User: How does this starting antibody Fv sit on its target, a bacterial glyoxalase/bleomycin resistance protein/dioxygenase?

Target: MKVLRIVANIETADPLAAKVFYQDILGLDILMDHGWISTFGSNQSMPVQVSFASEGGSGTPVPGLSIEVDDVDEVFVAMSSSAFEVIYGPADETWGVRRFYVRDPFGTVVNILSHRPGDQKSSRSGTVARRRPSLQRR

Starting design: VH: EVQLVESGGGLVQPGRSLKLSCLASGSTLSDLYMKWIRQAPGKGLEWVASISGSRGRPYYADTVKGRFTISRDNARNTLYLQMTSLRSEDTALYYCAAIDLRSPYGQIDFWGPGTVVTVSS VL: EIVLTQSPTTMAASPGEKVTLNCLASSSIAYITWYQQKSGASPKLWIYGNSKLASGVPNRFSGSGSGTSYSLAISSMEAEDVATYYCLHSKGSRLQTFGAGTKLELK

The two are predicted to dock like this:
């Protein structure tokens, strides 16, 4: 048996209220629309995964979604100019990402991030000596 | 207070090259989203190129794509515009401009005084 | 693709007159920004976030609007207000839209 796909569901009375945030700004396409559900996505590939966190890192709450983009600052300017509520950042994190948190049209806190080239696996040595791993990373 | 000062403009023949510089002070480039915006004589404002002062890729207007290169040197707090294959249509006052990444509205917060580029035979 | 249409193209006003400059967006937007440009000078941030005055802007200026219709108003025209006024909207670096400007002159 294999897990082939994991898809997040966000409850809303109006699925197409997602368009400005997820399509116009983030560039996702509508892949499926049955009226009561709409799925937005891209042609990018990734391993099937889900994350579990006890904290968001840097004193932040755990976000409802993490979305990796190729240009965090471009997305930040677009979200700000479209009146979406920025909750945290933009900030460079010690674990090698640049990110900000923004609230989507449905109240979901979304972590928008990009990995710094060359730093993705060579985080600073602050995590090496801990008896219990710090959960401020990622 | 953030200040932007452009330099490197001048009179050049078509087909030649110029490199513009913009020195920022009062903030580090990593807090800014940098832009070049130009204004031809008697005309309105035209966006040329953009780059985050922190990270991200450059963006170009179609009219300059392949001929102009925006870049930055964060250690010198300086933005650059390398212009090649200059045309008479590139004649303009070139402004360095910036969006403050800590501002919630996405407006251009800062403008330099501009540097004049004249492309003439 | 957002188009900003500024009207009127040129306007003249006597000292003390109320002035209203308009910026119409082709579809609904959240924020616009206004820039003042005097002859021979660079643009200056004038009004941001639809209605907030930039530092040093006289309180006779105001901004208003929502959706597709935005305006800059001057409650009492002064000679120093002679300039071209531009509205701007941006959805990141790839979506930069300047209005064509309104030239405000003294009558």
């Amino acid at each position: 048996m294999k897990v082939l796909r994991i898809v997040a569901n966000i409850e809303t009375a109006d699925p197409l209220a997602a368009k400005v945030f997820y399509q116009d700004i983030l560039g996702l396409d509508i892949l499926m629309d049955h009226g009561w559900i709409s799925t937005f996505g891209s042609n990018q590939s990734m391993p099937v995964q889900v994350s579990f966190a006890s904290e968001g890192g840097s004193g932040t709450p755990v976000p409802g979604l993490s979305i990796e983009v190729d240009d965090v600052d471009e997305v930040f300017v677009a979200m700000s100019s479209s009146a979406f509520e920025v909750i945290y950042g933009p900030a460079d994190e010690t674990w090698g990402v640049r990110r900000f948190y923004v609230r989507d049209p449905f109240g979901t806190v979304v972590n928008i991030l990009s990995h710094r080239p060359g730093d993705q696996k060579s985080s600073r040595s602050g995590t090496v000596a801990r008896r219990r791993p710090s959960l401020q990373r990622r | 207070e953030v200040q932007l000062v452009e330099s490197g403009g001048g009179l050049v023949q078509p087909g030649r090259s110029l490199k513009l510089s913009c020195l920022a002070s009062g903030s580090t480039l990593s807090d800014l989203y940098m832009k070049w915006i130009r204004q031809a004589p008697g005309k309105g404002l035209e966006w040329v190129a953009s780059i985050s002062g922190s990270r991200g890729r450059p963006y170009y207007a179609d009219t300059v794509k392949g001929r102009f290169t925006i870049s930055r040197d964060n250690a010198r707090n300086t933005l650059y515009l390398q212009m090649t294959s200059l045309r008479s249509e590139d004649t303009a006052l070139y402004y360095c401009a910036a969006i403050d990444l800590r501002s919630p509205y996405g407006q251009i917060d800062f403008w330099g005084p501009g540097t004049v580029v004249t492309v003439s035979s | 693709e957002i188009v900003l249409t500024q009207s009127p193209t040129t306007m003249a006003a006597s000292p003390g007159e109320k002035v209203t400059l308009n910026c119409l967006a082709s579809s609904s937007i959240a924020y616009i920004t206004w820039y003042q440009q005097k002859s021979g000078a660079s643009p200056k941030l004038w009004i941001y976030g639809n209605s907030k005055l930039a530092s040093g802007v006289p309180n006779r200026f105001s901004g208003s609007g929502s959706g597709t219709s935005y305006s800059l108003a001057i409650s009492s025209m002064e000679a120093e207000d002679v300039a071209t006024y531009y509205c701007l909207h941006s959805k990141g670096s790839r979506l930069q839209t300047f209005g064509a400007g309104t030239k405000l002159e003294l009558k």

Expert: It centres on the target helix bearing D73, E74, F76 and V77. Heavy Y33, I99 and L101 lie against it, heavy Y33 and light S93 hydrogen-bond to target E74, and light R94 adds a salt bridge there.

Numbering runs sequentially along each chain, and binder residues are marked heavy or light. All structures and outcomes are computed rather than measured, so they may be mistaken. Each variant is compared with the reference, the best design so far.

User: What do heavy Y to V at position 33 and P to Q at 104 do?

Expert: The variant underperforms in silico. Heavy Y33 in CDR-H1 covers target D73 and V77, while heavy P104 in CDR-H3 grazes S80. Losing the ring and its bond to target E74 may matter, but no reliable pose emerges to show this.

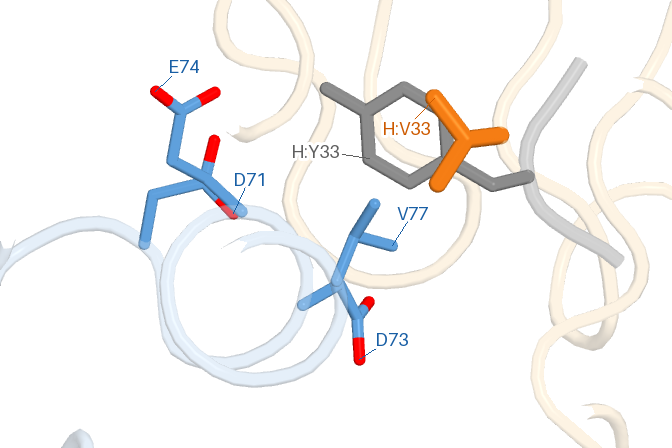
Heavy Y to V at position 33, old side chain gray and new orange, with target D71, D73, E74 and V77 in blue. Dashes in these pictures mark polar contacts in a single prediction; the text goes by what most predictions agree on, which may be fewer bonds.

User: And heavy S to A at position 30?

Expert: It also underperforms in silico. This CDR-H1 serine only brushes target R98, and the variant's placement is uncertain, leaving the drop unexplained.

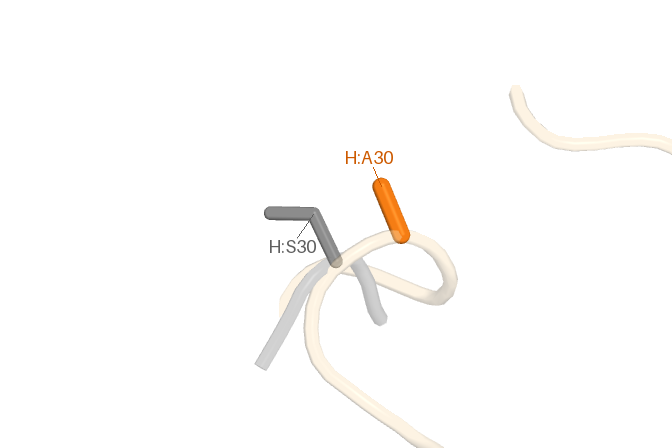
Heavy S to A at position 30, with no target residue near enough to draw.

User: Heavy R to H at position 55, with light S to Q at 90?

Expert: The pair roughly ties the reference in silico. In CDR-H2, histidine trades arginine's packing against target R98 and R116 for D71 and P117. In CDR-L3, glutamine gains a hydrogen bond to target S81. Gains and losses may cancel, and the starting design stays.

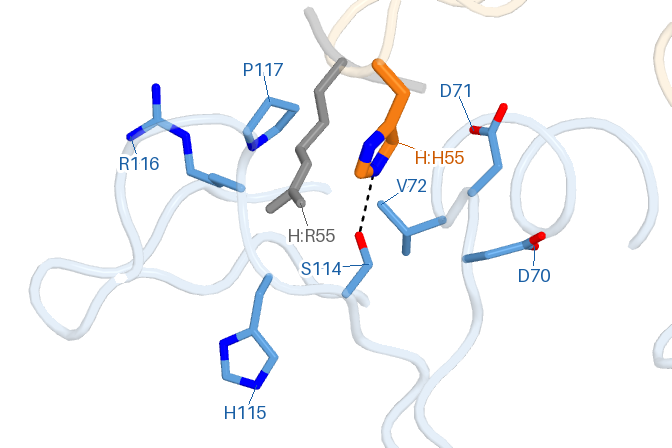
Heavy R to H at position 55, with target D71, S114, R116 and P117.

User: Heavy R to I at position 55, heavy I to V at 99 and light K to V at 91?

Expert: This outperforms by a wide margin in silico and becomes the reference. Heavy I55 settles against target D71, V72 and D73, while heavy R57 gains a salt bridge to D70. Heavy V99 keeps the contact with target V77, and light V91, like the lysine, skims D24. A compact hydrophobe plausibly suits the surface around target V72, though no mutation can take sole credit.

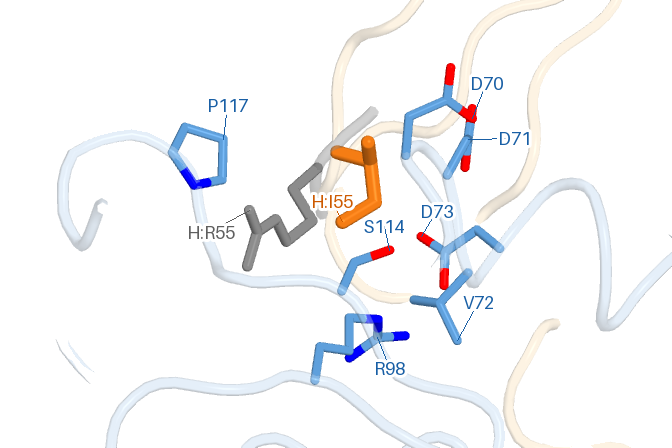
Heavy R to I at position 55, with target D71, V72, D73 and R98.

User: Heavy R to Y at position 57 and P to T at 104?

Expert: Together they outperform in silico, and both carry forward. Tyrosine gives up the salt bridge but still lies against target D70 and D71. Threonine packs against target F76, which proline hardly reaches. Either could account for the gain.

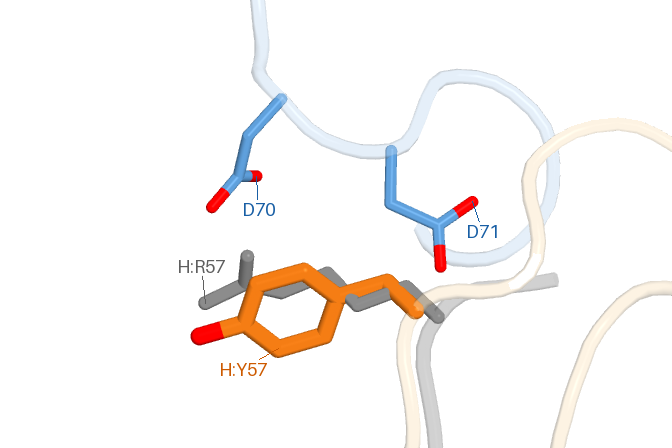
Heavy R to Y at position 57, with target D70 and D71.

User: Light G to V at position 92?

Expert: It outperforms in silico, giving a new reference. Glycine scarcely meets the target, whereas valine rests on target I25 and E74, probably filling space with nonpolar surface. Heavy I55 also gains target S114 and R116, and heavy S52 switches its hydrogen bond from D73 to D71.

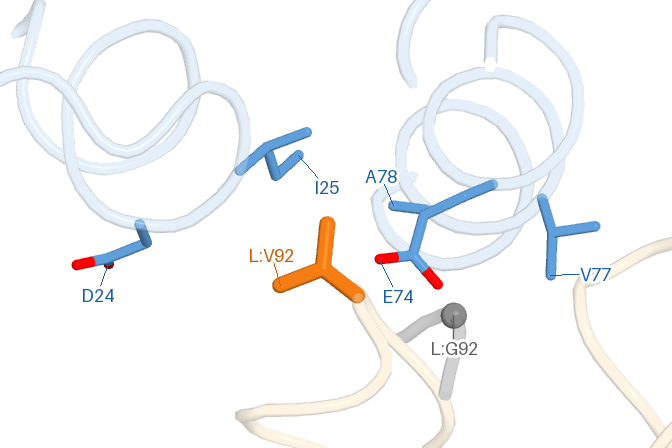
Light G to V at position 92, with target D24, I25, E74, V77 and A78.

User: Heavy I to G at position 55, heavy Y to N at 57 and light V to R at 91?

Expert: The combination underperforms badly in silico. Glycine loses isoleucine's packing, asparagine hydrogen-bonds to target D70, and arginine exchanges contact with target I25 and A78 for a salt bridge to D24. The new polar links apparently cannot replace the lost packing.

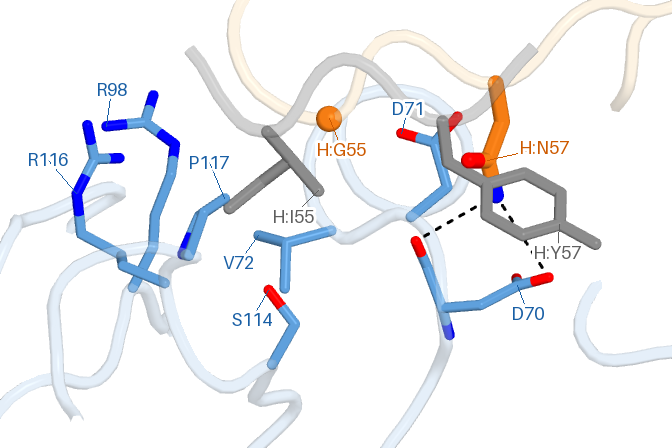
Heavy I to G at position 55 and Y to N at 57, with target D70, D71, V72 and R98.

User: Heavy I to Y at position 55, light A to Q at 30 and light Y to H at 31?

Expert: In silico, it greatly underperforms. The reference's light A30 and Y31, in CDR-L1, cover target S81 through A83. Bulk at heavy 55 or light 30 might crowd the interface, but the variant cannot be placed reliably.

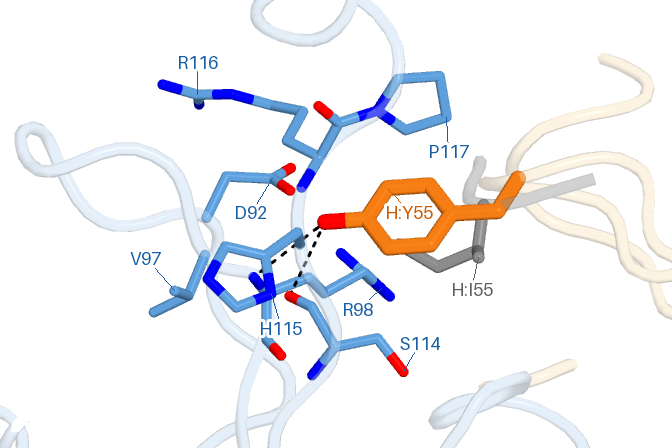
Heavy I to Y at position 55, with target D92, R98, S114 and R116.

User: Heavy Y to L at position 57 alone?

Expert: Leucine underperforms in silico. It still touches target D70 and D71, but its backbone no longer bonds to D71, and heavy I55 loses target S114 and R116. Tyrosine may help position the whole loop.

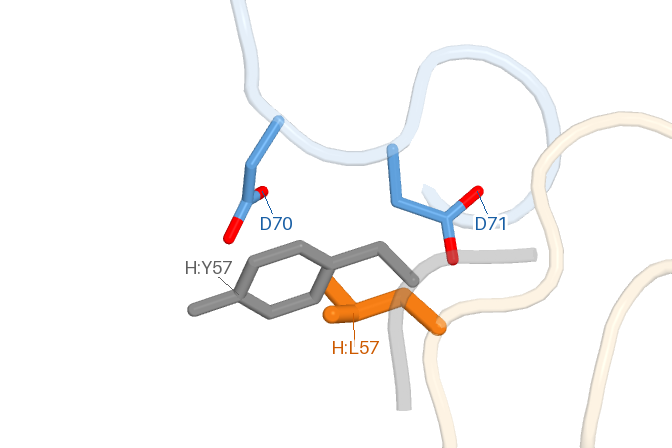
Heavy Y to L at position 57, with target D70 and D71.

User: And heavy Y to I at position 57?

Expert: Isoleucine likewise underperforms in silico, with the same contact changes. Hydrophobicity alone seems insufficient here, whatever the branching.

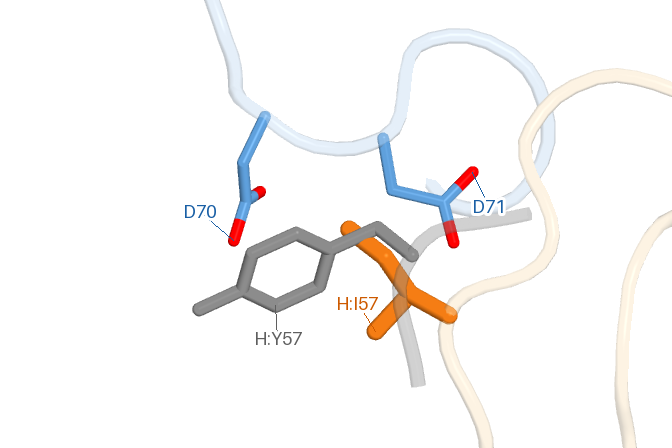
Heavy Y to I at position 57, with target D70 and D71.

User: Heavy S to N at position 54 and Y to H at 57?

Expert: These sharply underperform in silico. Asparagine keeps contact with target R98 and adds a hydrogen bond to D73. Histidine stays against target D70 and D71 but lacks the backbone bond, and heavy I55 loses R116. The smaller ring may be a poor substitute, though its effect is not isolated.

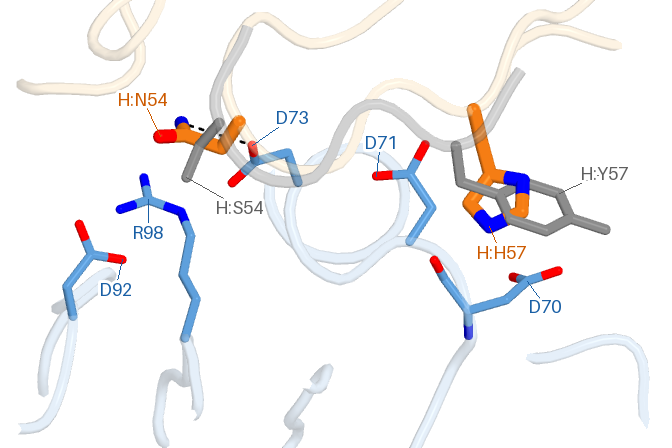
Heavy S to N at position 54 and Y to H at 57, with target D70, D71, D73 and R98.

User: Heavy Y to F at position 33, light A to G at 30 and light Y to Q at 31?

Expert: This variant underperforms by a long way in silico. Phenylalanine preserves the packing but has no hydroxyl for target E74. Glycine lets go of target S82, and glutamine bonds to the S81 backbone while losing A83. Any of these losses could contribute.

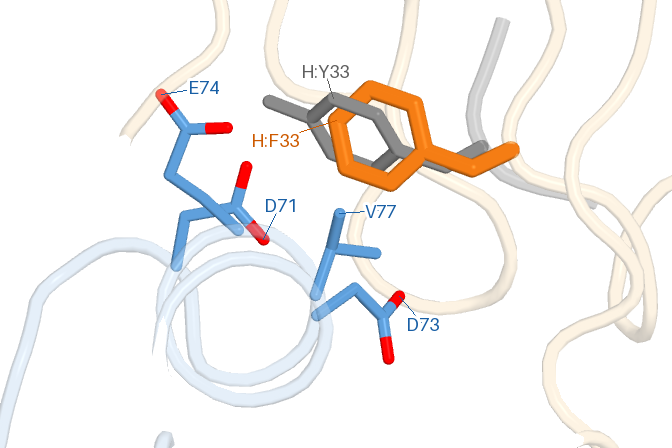
Heavy Y to F at position 33, with target D71, D73, E74 and V77.

User: Heavy S to T at position 30 and S to R at 52?

Expert: The pair severely underperforms in silico. Heavy S30 is peripheral, but heavy S52 sits against target D73 and bonds to D71. Arginine may be too large despite its complementary charge, although there is no dependable pose to check.

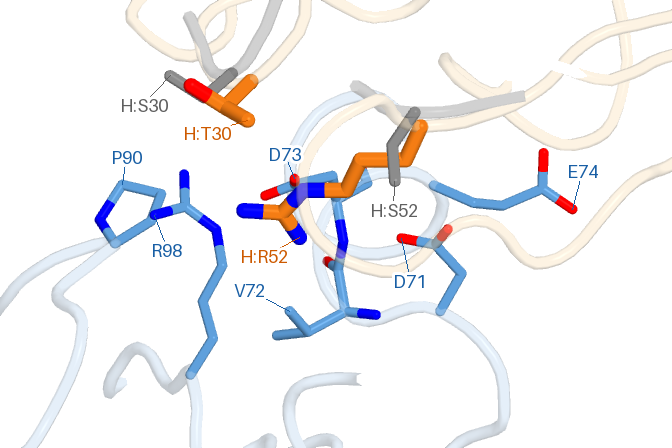
Heavy S to R at position 52 and S to T at 30, laid onto the reference's pose, with target D71, D73 and R98.

User: Heavy S to V at position 30 and Y to G at 105?

Expert: In silico, this strongly underperforms. Before and after, heavy 30 only grazes target R98, and heavy 105 skims S80 and S81, so direct contacts explain little. Glycine might loosen CDR-H3, and CDR-H2 contacts also shift.

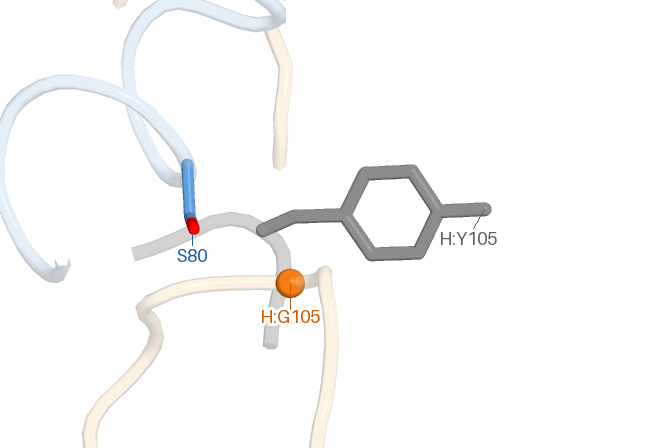
Heavy Y to G at position 105, with target S80.

User: Heavy I to L at position 55?

Expert: It underperforms by a large margin in silico. Leucine retains target D71, V72 and S114 but loses R98 and R116, and neighbouring hydrogen bonds rearrange. Since the two side chains are isomers, shape is the likely cause.

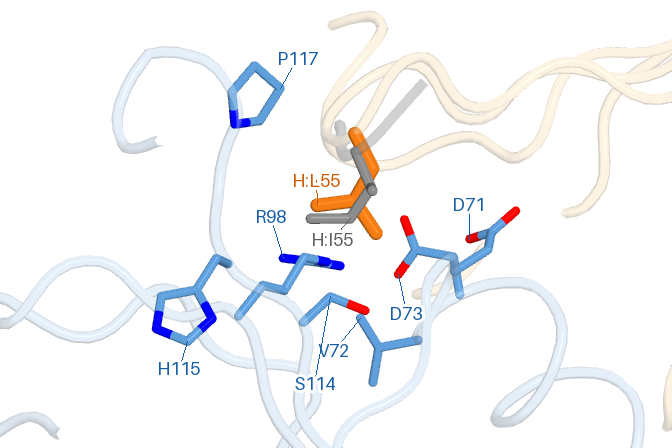
Heavy I to L at position 55, with target D71, V72, R98 and S114.

User: Heavy G to L at position 106?

Expert: The mutation greatly underperforms in silico. Glycine lightly touches target V77 and S81. Leucine reaches target F76, but heavy T104 loses that contact and light S90 loses its backbone bond to S81. The added bulk seems to displace its neighbours.

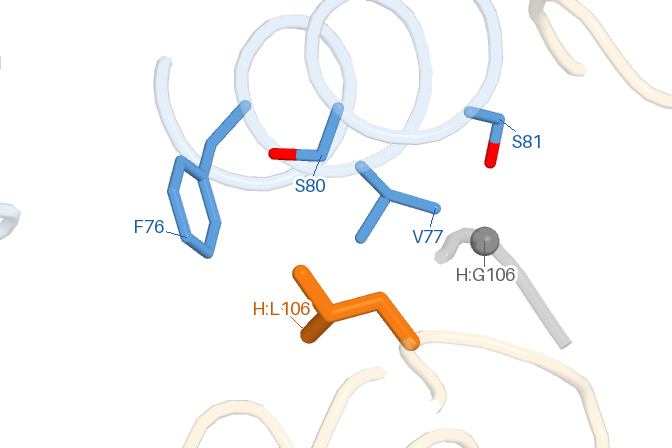
Heavy G to L at position 106, with target F76, V77, S80 and S81.

User: Which design is best overall?

Expert: The reference that gains light V92, which far outperforms the start in silico. It also carries heavy I55, Y57, V99 and T104, and light V91.

Final design: VH: EVQLVESGGGLVQPGRSLKLSCLASGSTLSDLYMKWIRQAPGKGLEWVASISGSIGYPYYADTVKGRFTISRDNARNTLYLQMTSLRSEDTALYYCAAVDLRSTYGQIDFWGPGTVVTVSS VL: EIVLTQSPTTMAASPGEKVTLNCLASSSIAYITWYQQKSGASPKLWIYGNSKLASGVPNRFSGSGSGTSYSLAISSMEAEDVATYYCLHSVVSRLQTFGAGTKLELK

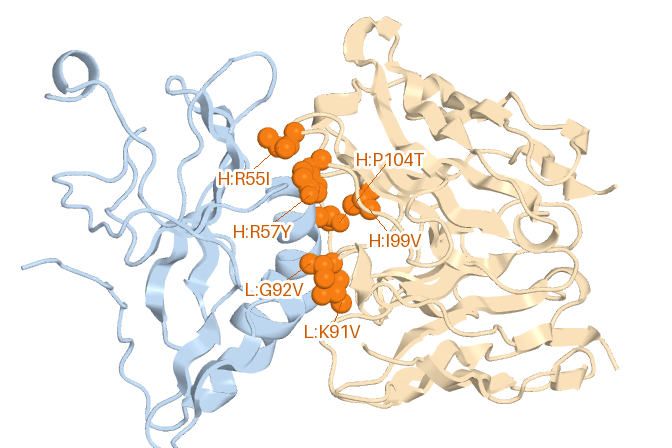
The final complex, target pale blue and binder pale orange, with side chains that differ from the start as orange spheres.

User: What does this target want from a binder?

Expert: The predictions favor closely fitted packing, even on this acidic surface. Single mutations give the clearest support for isoleucine at heavy 55 against target V72, R98 and R116, tyrosine at heavy 57 over target D70 and D71, and valine at light 92 against target I25 and E74.

More tentatively, combined mutations favor heavy Y33 bonding to target E74, a small polar heavy S52 beside D71, heavy T104 on F76, nonpolar light V91 by I25, and light A30 and Y31 along S81 through A83.

The predictions argue against bulk at heavy 106, leucine at heavy 55, aliphatic replacements at heavy 57, and giving up packing for new polar contacts. They also favor keeping heavy S30, however marginal its contact looks.